Engineer: What is the target?

Analyst: A CENP-V/GFA domain-containing protein from Gammaproteobacteria; the sequence may be just one domain of it. The binder is a 94-residue minibinder.

Target sequence: MENIKGSCLCGSVEYEIVDDLKYAGYCHCSECRRWTGSPFSASGGVAATDFTLLKGKEHLKSYKKGVNSDAYFCQQCSSMVYGDVPDYGMTYVLLGTLDTSPTLRPQWHIYTDYKVDWFEISDNLPQHKENIT

Starting binder sequence: MKKIIYKATYEVEGFILEAEEVIVKSDNKIAVIMTILDKDGEEKLGFVSVLRDEDGDYSALLMVINADEIGLDVEKIKERAYEIADEILEELNQ

Folding the sequences together gives this model.
């Protein structure tokens, strides 16, 4: 499979993933909204060994997102780039940081109970009030 | 962290679990990652990652699109995923 490259806003952090997302979707929860400054986060996950940090490890800072999850951002430009769920061998990336489109497209919206009222979903994807499982 | 390529397919309740990767971590934790496919093996419906922790206990991270609508029993998929992971790890002597 062809790899997809991604980066932060300033280019100091670069990574690549194998084009084999295990999932992709939109999360409307209040945490994701605050983190992105947007109506939702758009993310997709790969096996952790399918993610490679190419450049800028020294510019990465992390935020501990619960017990089993860390999220990483570039300290130079504040871009949130990726996170991991290390026990389960998964890494997720924010889809907006990818240079080209992954084969798997977003599949769902979750936590739509927390959706802001000034944004309207216009696609036909499944909507879940909370998590999909 | 070490990746072992393990390609196998399994049927469960009219769906397919496709095992492709086993990730061995330095702290004796092992993750078995499986794709959940429709009955024809064509549409990616979700995934399950089964963790065997350092004490040998199993847990799972699972995400499935529209489980209720497509008649997918999440608990049965999870139970089968544990059996599959155990079988794979026994075969790999992990």
């Amino acid at each position: 499979m062809e790899n997809i490259k991604g980066s932060c806003l300033c280019g100091s952090v670069e990574y690549e993933i194998v084009d084999d997302l295990k999932y992709a979707g939109y999360c409307h929860c209040s945490e994701c909204r605050r983190w992105t400054g947007s109506p939702f986060s758009a993310s997709g996950g790969v096996a952790a060994t399918d993610f490679t940090l190419l450049k800028g490890k020294e510019h990465l800072k992390s935020y501990k997102k619960g017990v089993n999850s860390d999220a990483y951002f570039c300290q130079q430009c504040s871009s949130m780039v990726y996170g991991d769920v290390p026990d389960y061998g998964m890494t997720y990336v924010l889809l907006g940081t990818l240079d080209t489109s992954p084969t798997l497209r977003p599949q769902w919206h979750i936590y739509t109970d927390y959706k802001v009222d000034w944004f309207e979903i216009s696609d036909n994807l499944p909507q879940h009030k909370e998590n999909i499982t | 962290m070490k990746k072992i390529i393990y390609k196998a397919t399994y049927e469960v309740e009219g769906f397919i679990l496709e095992a492709e990767e086993v990730i061995v971590k330095s702290d004796n934790k092992i993750a078995v990652i499986m794709t959940i496919l429709d009955k024809d093996g064509e549409e990616k419906l979700g995934f399950v990652s089964v963790l065997r922790d350092e004490d040998g206990d199993y847990s799972a991270l699972l995400m499935v699109i529209n489980a209720d609508e497509i008649g997918l029993d999440v608990e049965k998929i999870k139970e089968r995923a544990y059996e599959i992971a155990d079988e794979i790890l026994e075969e790999l002597n992990q």

Engineer: Where on the target does the binder sit, and how do we know?

Analyst: It covers a patch built from strand residues Lys22, Tyr23, Ala47 and Met90, the loop around Asp87 and Tyr88, and outer loops with Gln107, Trp108, Ile132 and Thr133. So the site offers greasy and aromatic surface, exposed backbone, and charges of both signs. The structures and the effects on binding all come from a structure prediction model's scoring of the interface; nothing here is measured.

Engineer: The first variant carries two mutations, Phe47 to Lys on binder strand 4 and Leu61 to Ala on strand 5. Do they make the binder–target association less stable?

Analyst: Yes, the association is predicted to be much less stable, so the parent stays. In the parent, binder Phe47 packs against target Lys22, Tyr23 and Met90, while binder Leu61 packs against target Tyr88. The variant has no reliable predicted pose, so its new contacts can't be read. A likely reason is that the pair trades greasy surface for a positive charge near Lys22 and a smaller side chain, but the two effects can't be separated.

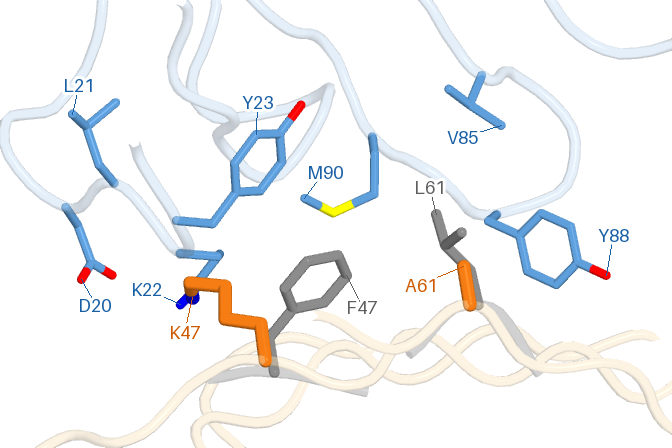
Phe47 to Lys and Leu61 to Ala, with the variant laid onto the earlier design's pose: old side chains gray, new ones orange, and target residues including Lys22, Tyr23, Tyr88 and Met90 blue. Each close-up shows one of several predicted models, with close polar atoms joined by dashes; some don't hold up in repeat predictions, and the text doesn't count them.

Engineer: Next, Phe47 to Met, together with Val64 to Leu in a loop after strand 5. How is the favourability of binding affected?

Analyst: It goes up in the prediction, and this variant becomes the parent. Met47 keeps all three of Phe47's partners, Lys22, Tyr23 and Met90. Position 64 shifts from packing on target Thr133 to light contact with Trp108 and Ile132. Nearby, binder Lys44 now packs on Lys22 and Leu104, and binder Val74 on Thr133, while the backbone hydrogen bond from binder Leu62 to Thr133 is lost. Met is greasy and flexible, which probably suits this patch, though the gain belongs to the pair.

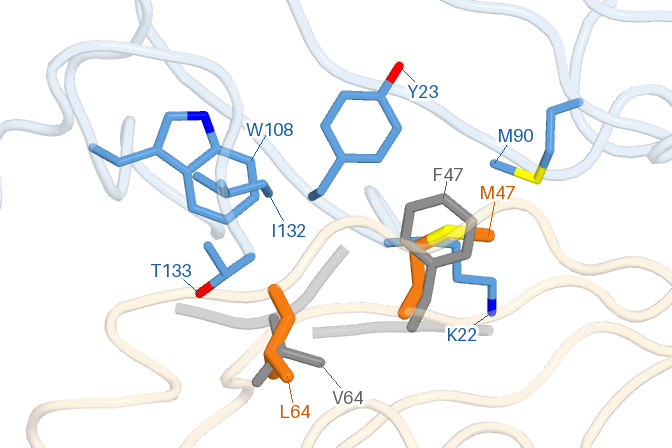
Phe47 to Met and Val64 to Leu, beside target residues Lys22, Tyr23, Met90, Trp108, Ile132 and Thr133.

Engineer: Now Ala31 to Leu on strand 3 with Ser59 to Val on strand 5. The verdict?

Analyst: Detrimental, by a large predicted margin; the parent stays. Both parent residues meet target Tyr88: Ala31 packs on it, and Ser59 hydrogen-bonds to it. The variant's pose is too uncertain to read. Val's side chain cannot form Ser59's hydrogen bond, and Leu is bulkier than Ala, so either change could plausibly hurt.

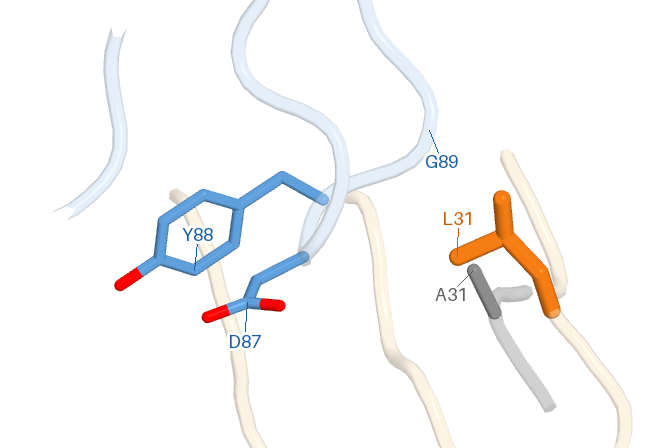
Ala31 to Leu, beside target residues Asp87, Tyr88 and Gly89.

Engineer: Ala60 to Leu, also on strand 5. Would that variant be preferred over the parent for engaging the target?

Analyst: No; neither is predicted to bind better, and the parent is kept. Ala60 makes only slight contact with target Tyr88, and so does Leu60. Elsewhere, binder Lys29 gains packing on Asp87, while Ile33 and Lys44 lose packing on Lys22 and Val74 loses Thr133. The extra bulk probably finds little new target surface to cover.

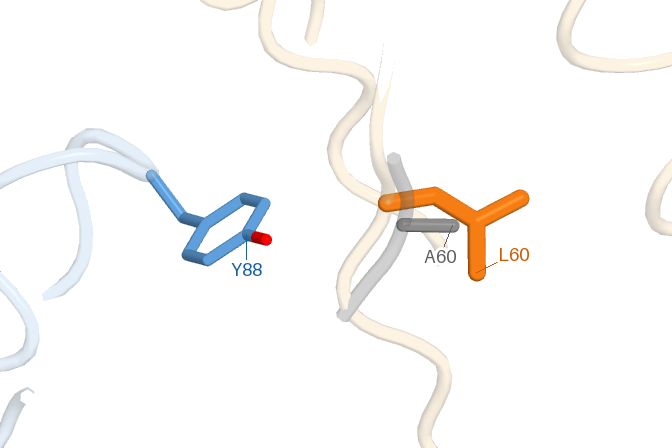
Ala60 to Leu, beside target Tyr88.

Engineer: Leu51 to Ile on strand 4, with Val74 to Tyr on the binder's helix. Is this pair bad news for binding?

Analyst: Yes, bad news: predicted binding is far weaker, and the parent stays. Ile51 keeps Leu51's packing on target Asp87 and Tyr88. Tyr74, however, has no steady target contact where Val74 packed on Thr133. Contacts from binder Met1 to Ala48, Lys44 to Lys22 and Met63 to Ile132 go too. The losses fit a disturbed interface, but don't show which mutation is responsible.

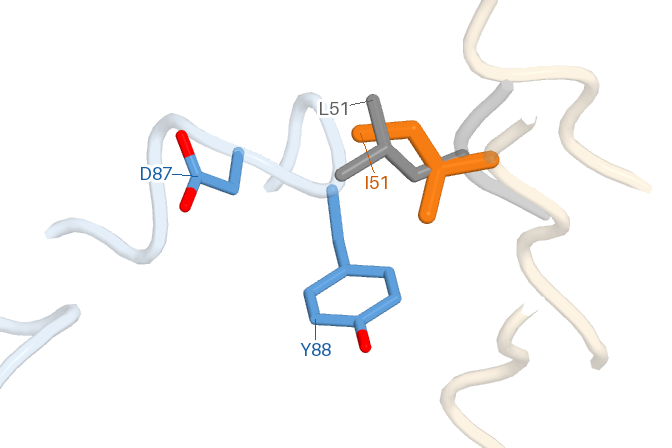
Leu51 to Ile, beside target residues Asp87 and Tyr88.

Engineer: A single mutation, Ser49 to Asn, in the middle of strand 4. Does it strengthen how the binder holds onto the target?

Analyst: No, predicted binding gets much weaker, so the parent stays. Ser49's side chain hydrogen-bonds to the backbone of target Tyr88 and also packs on that residue. With Asn, no dependable pose emerges. Asn is polar too, so its larger size is the likelier problem in a spot that holds a small side chain.

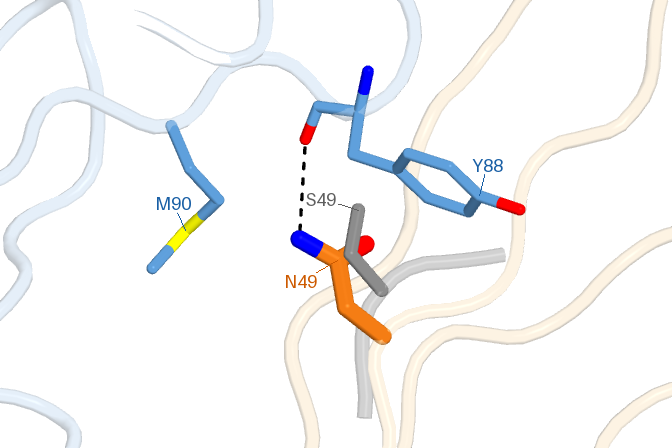
Ser49 to Asn, beside target residues Tyr88 and Met90.

Engineer: Asp68 to His, in the loop between strand 5 and the helix. Does it make the association less stable?

Analyst: Yes, it is predicted to be less stable, and the parent is kept. Neither Asp68 nor His68 has a steady contact with the target. The one recorded change is that binder Val74 no longer packs on Thr133. That is thin evidence, and the contacts don't really explain the result.

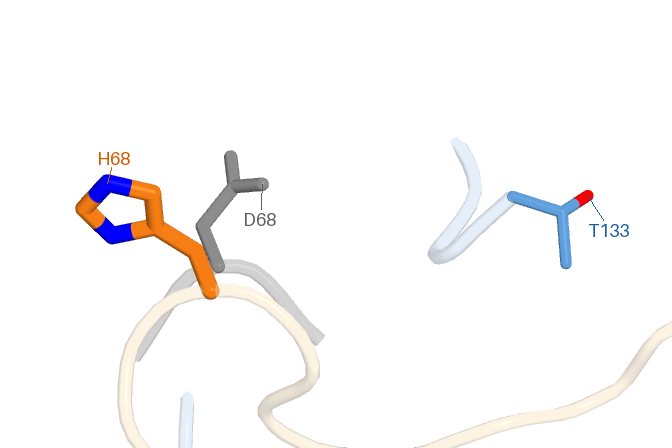
Asp68 to His, with target Thr133 shown.

Engineer: Back to position 49, now Ser to Arg, combined with Asp68 to Tyr. How is the favourability of binding affected?

Analyst: It goes down sharply in the prediction; the parent stays. Ser49 again stands to lose its hydrogen bond to the backbone of Tyr88 and its packing there, while Asp68 has no steady target contact to lose. The variant's pose can't be trusted in detail. Arg is much larger than Ser and charged, so crowding at position 49 is a reasonable suspicion, but Tyr68 may contribute.

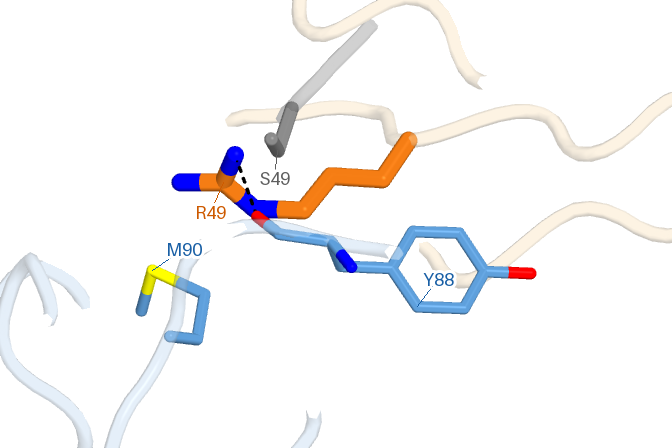
Ser49 to Arg, beside target residues Tyr88 and Met90.

Engineer: Lys44 to Gln, in the loop leading into strand 4. The verdict?

Analyst: Beneficial, according to the prediction, and Gln44 is carried into the new parent. Lys44 forms a salt bridge with target Asp20, hydrogen-bonds to the backbone of Leu21, and packs on Lys22 and Leu104. Gln44 gives up the salt bridge but hydrogen-bonds to the backbone of both Leu21 and Lys22. It keeps Leu104 and the backbone hydrogen bond to Gln107. A neutral side chain probably sits more easily beside positive Lys22. Val74 loses its packing on Thr133 here as well, so that contact seems dispensable.

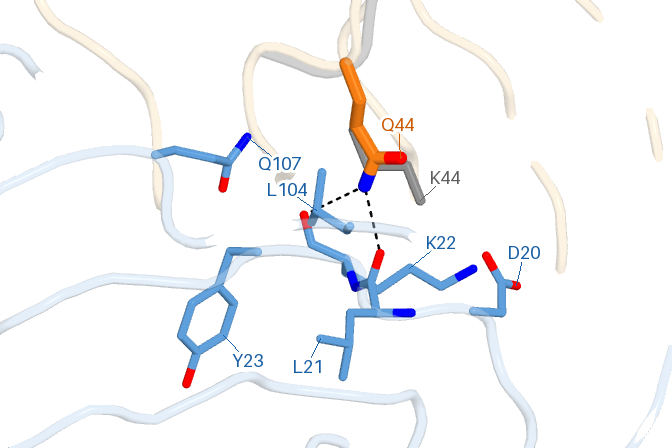
Lys44 to Gln, beside target residues including Asp20, Leu21, Lys22, Leu104 and Gln107.

Engineer: Position 60 again, this time Ala to Pro. Would this variant be preferred over the parent?

Analyst: No, the parent is predicted to bind far better, and it stays. Pro60 actually gains a backbone hydrogen bond to target Tyr88, and binder Leu62 and Met63 pick up contacts with Tyr88 and Thr133. Against that, Met1 loses Ala48 and Thr49, and Lys29 loses its packing on Asp87. Proline is rigid and fits poorly within a strand, so the cost may lie in the binder's own shape.

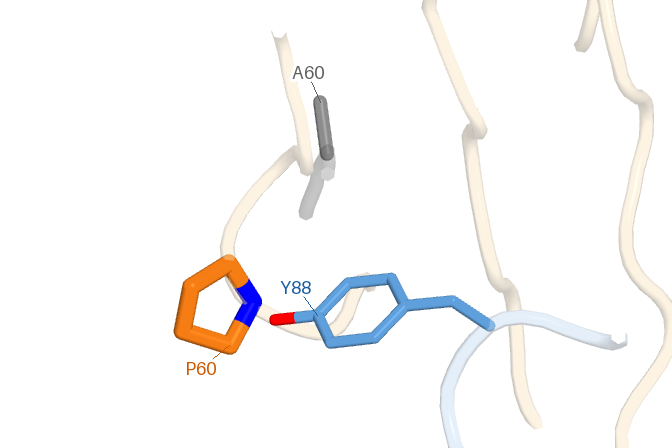
Ala60 to Pro, with the old binder laid onto the new pose, beside target Tyr88.

Engineer: Ile33 to Lys on strand 3, with Leu61 to Ile on strand 5. Is that bad news for binding?

Analyst: Yes, predicted binding drops heavily, and the parent stays. Ile33 packs on target Lys22, Ala47 and Met90, and Leu61 packs on Tyr88. The variant's pose is not reliable enough to show what replaces them. Lys33 would bring a positive charge to a greasy contact beside Lys22, the likelier fault, though Ile61 isn't cleared.

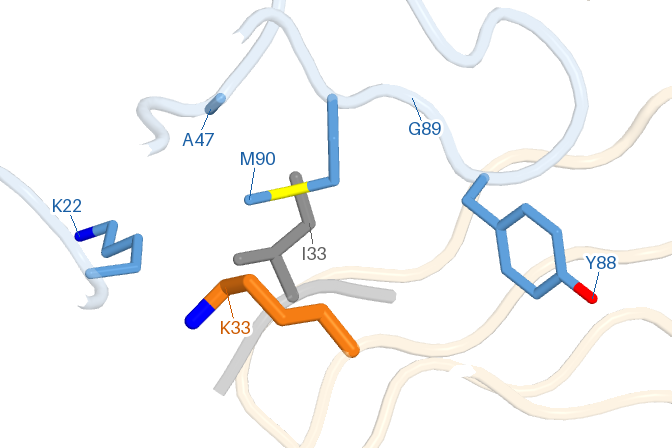
Ile33 to Lys, beside target residues Lys22, Ala47, Tyr88, Gly89 and Met90.

Engineer: Ile65 to Ala, in the loop after strand 5. Does it strengthen the binder's hold?

Analyst: No, predicted binding stays roughly where it was, and the parent is kept. Ile65 packs on target Gln107, Trp108 and Pro126; Ala65 keeps only Trp108. Binder Lys25 also loses packing on Pro86. The lost contacts at this position appear to be worth little, perhaps because Trp108 remains covered.

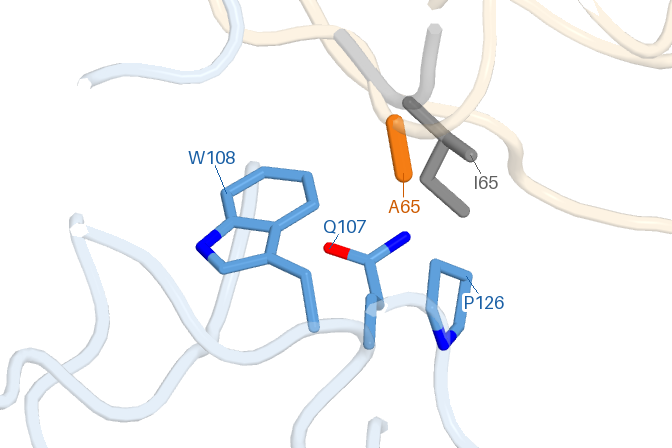
Ile65 to Ala, beside target residues Gln107, Trp108 and Pro126.

Engineer: Leu51 to Ala on strand 4. Does that make the association less stable?

Analyst: No, the association is predicted to become more stable, and this variant is the new parent. Leu51 packs on target Asp87 and Tyr88; Ala51 keeps Tyr88 only. Binder Ser59 now packs on Tyr88 as well, and Leu45 gains a backbone hydrogen bond to Gln107. Lys29 loses its salt bridge with Asp87, evidently an affordable loss. A small side chain may simply fit better against the bulky Tyr88.

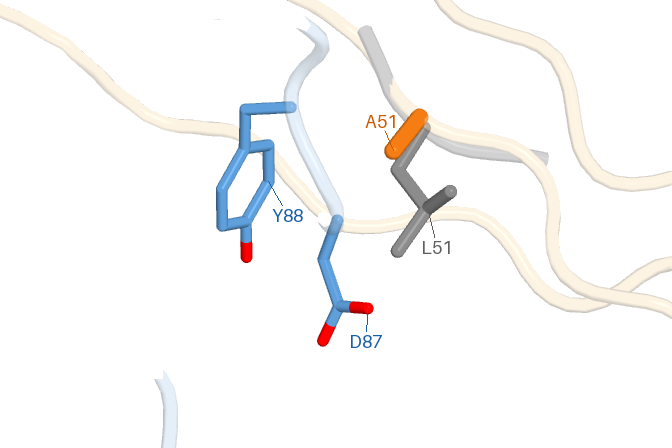
Leu51 to Ala, beside target residues Asp87 and Tyr88.

Engineer: Ile33 to Val, alone this time. How is the favourability of binding affected?

Analyst: It goes down, and by a large predicted margin; the parent stays. Val33 still packs on Lys22, Ala47 and Met90, just as Ile33 does. What disappears is the pair of backbone hydrogen bonds from binder Gln44 and Leu45 to target Gln107. Val is slightly smaller, so it may fill the contact less well, but the contacts don't account for so large a drop.

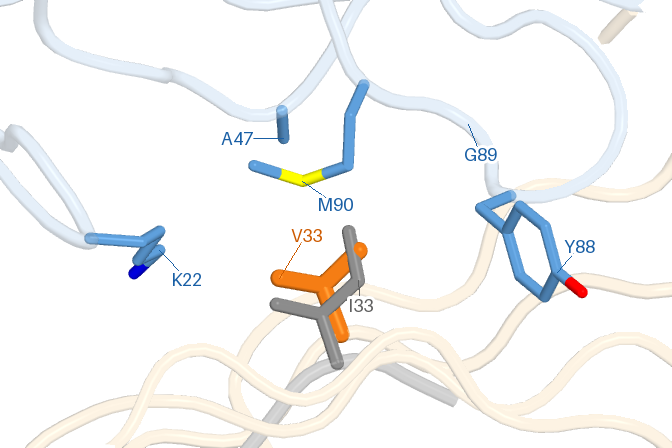
Ile33 to Val, beside target residues Lys22, Ala47, Tyr88, Gly89 and Met90.

Engineer: Glu21 to Met, on strand 2. The verdict?

Analyst: Detrimental in the prediction, so the parent is kept. Glu21 forms a salt bridge with target Lys22, despite lying near the like charges of Asp20 and Asp50. Met21 packs on Ala47 instead. Binder Leu45 also loses its backbone hydrogen bond to Gln107. The likely reason is that greasy packing doesn't repay the lost charge pairing with Lys22.

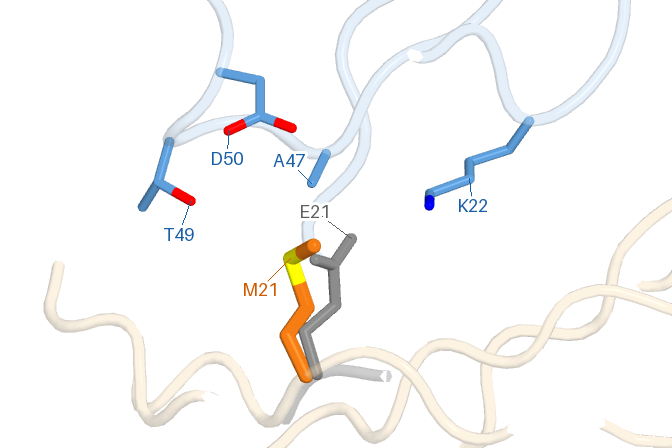
Glu21 to Met, beside target residues Lys22, Ala47, Thr49 and Asp50.

Engineer: Ile33 to Arg, together with Met63 to Leu on strand 5. Would this variant be preferred over the parent?

Analyst: No, the parent is predicted to bind far better and is retained. Ile33 has its packing on Lys22, Ala47 and Met90, and Met63 packs on Tyr23, Trp108 and Ile132. No trustworthy pose shows what the new residues do. Arg33 would place a large positive charge near Lys22, a probable liability, while the share due to Leu63 is unknown.

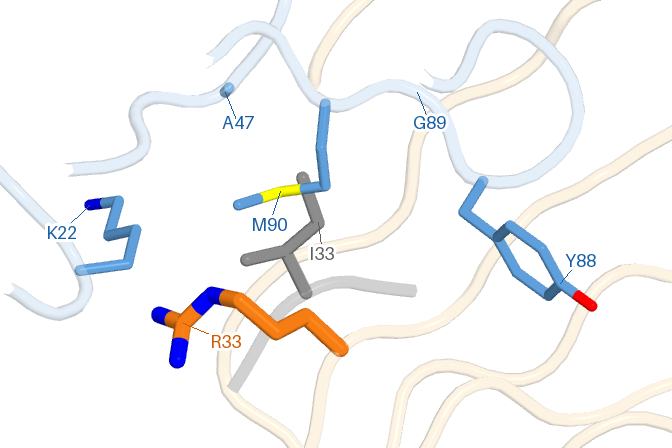
Ile33 to Arg, beside target residues Lys22, Ala47, Tyr88, Gly89 and Met90.

Engineer: Leu45 to His, at the start of strand 4. Is it bad news for binding?

Analyst: Yes, very bad news in the prediction, and the parent stays. Leu45 makes a backbone hydrogen bond to target Gln107; His45 has no steady target contact. Neighbouring Gln44 loses its hydrogen bond to the backbone of Leu21 and its packing on Leu104, and Lys25 loses its hydrogen bond to the backbone of Pro86. Since the lost bond at 45 came from the backbone, the His side chain probably acts indirectly, by shifting this edge of the binder.

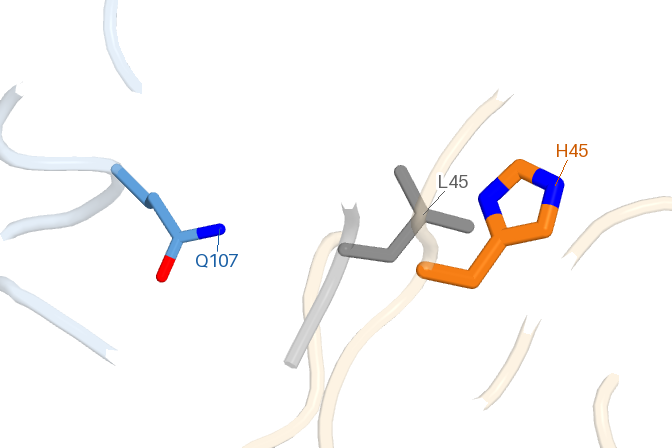
Leu45 to His, beside target Gln107.

Engineer: Which design is best overall?

Analyst: The parent that came out of Leu51 to Ala. It differs from the start by Phe47 to Met, Val64 to Leu, Lys44 to Gln and Leu51 to Ala, and is predicted to bind far better than the start, with a confident modelled interface.

Best binder sequence: MKKIIYKATYEVEGFILEAEEVIVKSDNKIAVIMTILDKDGEEQLGMVSVARDEDGDYSALLMLINADEIGLDVEKIKERAYEIADEILEELNQ

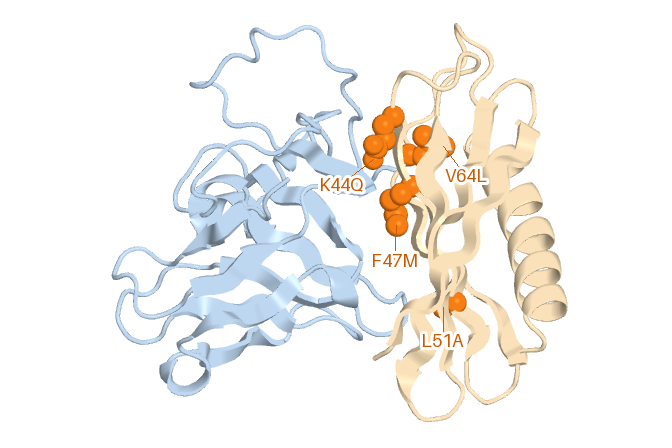
The whole final complex, target pale blue and binder pale orange, with the side chains that differ from the start as orange spheres.

Engineer: So what does this target want from a binder?

Analyst: The predictions favor a greasy core over Lys22, Tyr23, Ala47 and Met90. Position 33 wants Ile: even Val costs a lot, and the variants with Lys or Arg there fare badly. Met serves well at 47, while Lys there fails alongside a second mutation.

Around Tyr88, they favor small side chains: Ser at 49, where Asn alone is harmful, and Ala at 51. Keeping Ala31 and Ser59 is prudent, though those two were only changed together.

At the polar edge, Gln44 suits the exposed backbone of Leu21 and Lys22, Glu21 pairs with Lys22, and Leu45 is best left alone. Positions 60 and 65 are more forgiving: Leu is tolerated at 60 and Ala at 65. What to avoid is proline at 60, bulk at 49, and positive charge beside Lys22. Counting contacts isn't enough, either: Ala51 makes fewer than Leu51 and is still predicted to be better.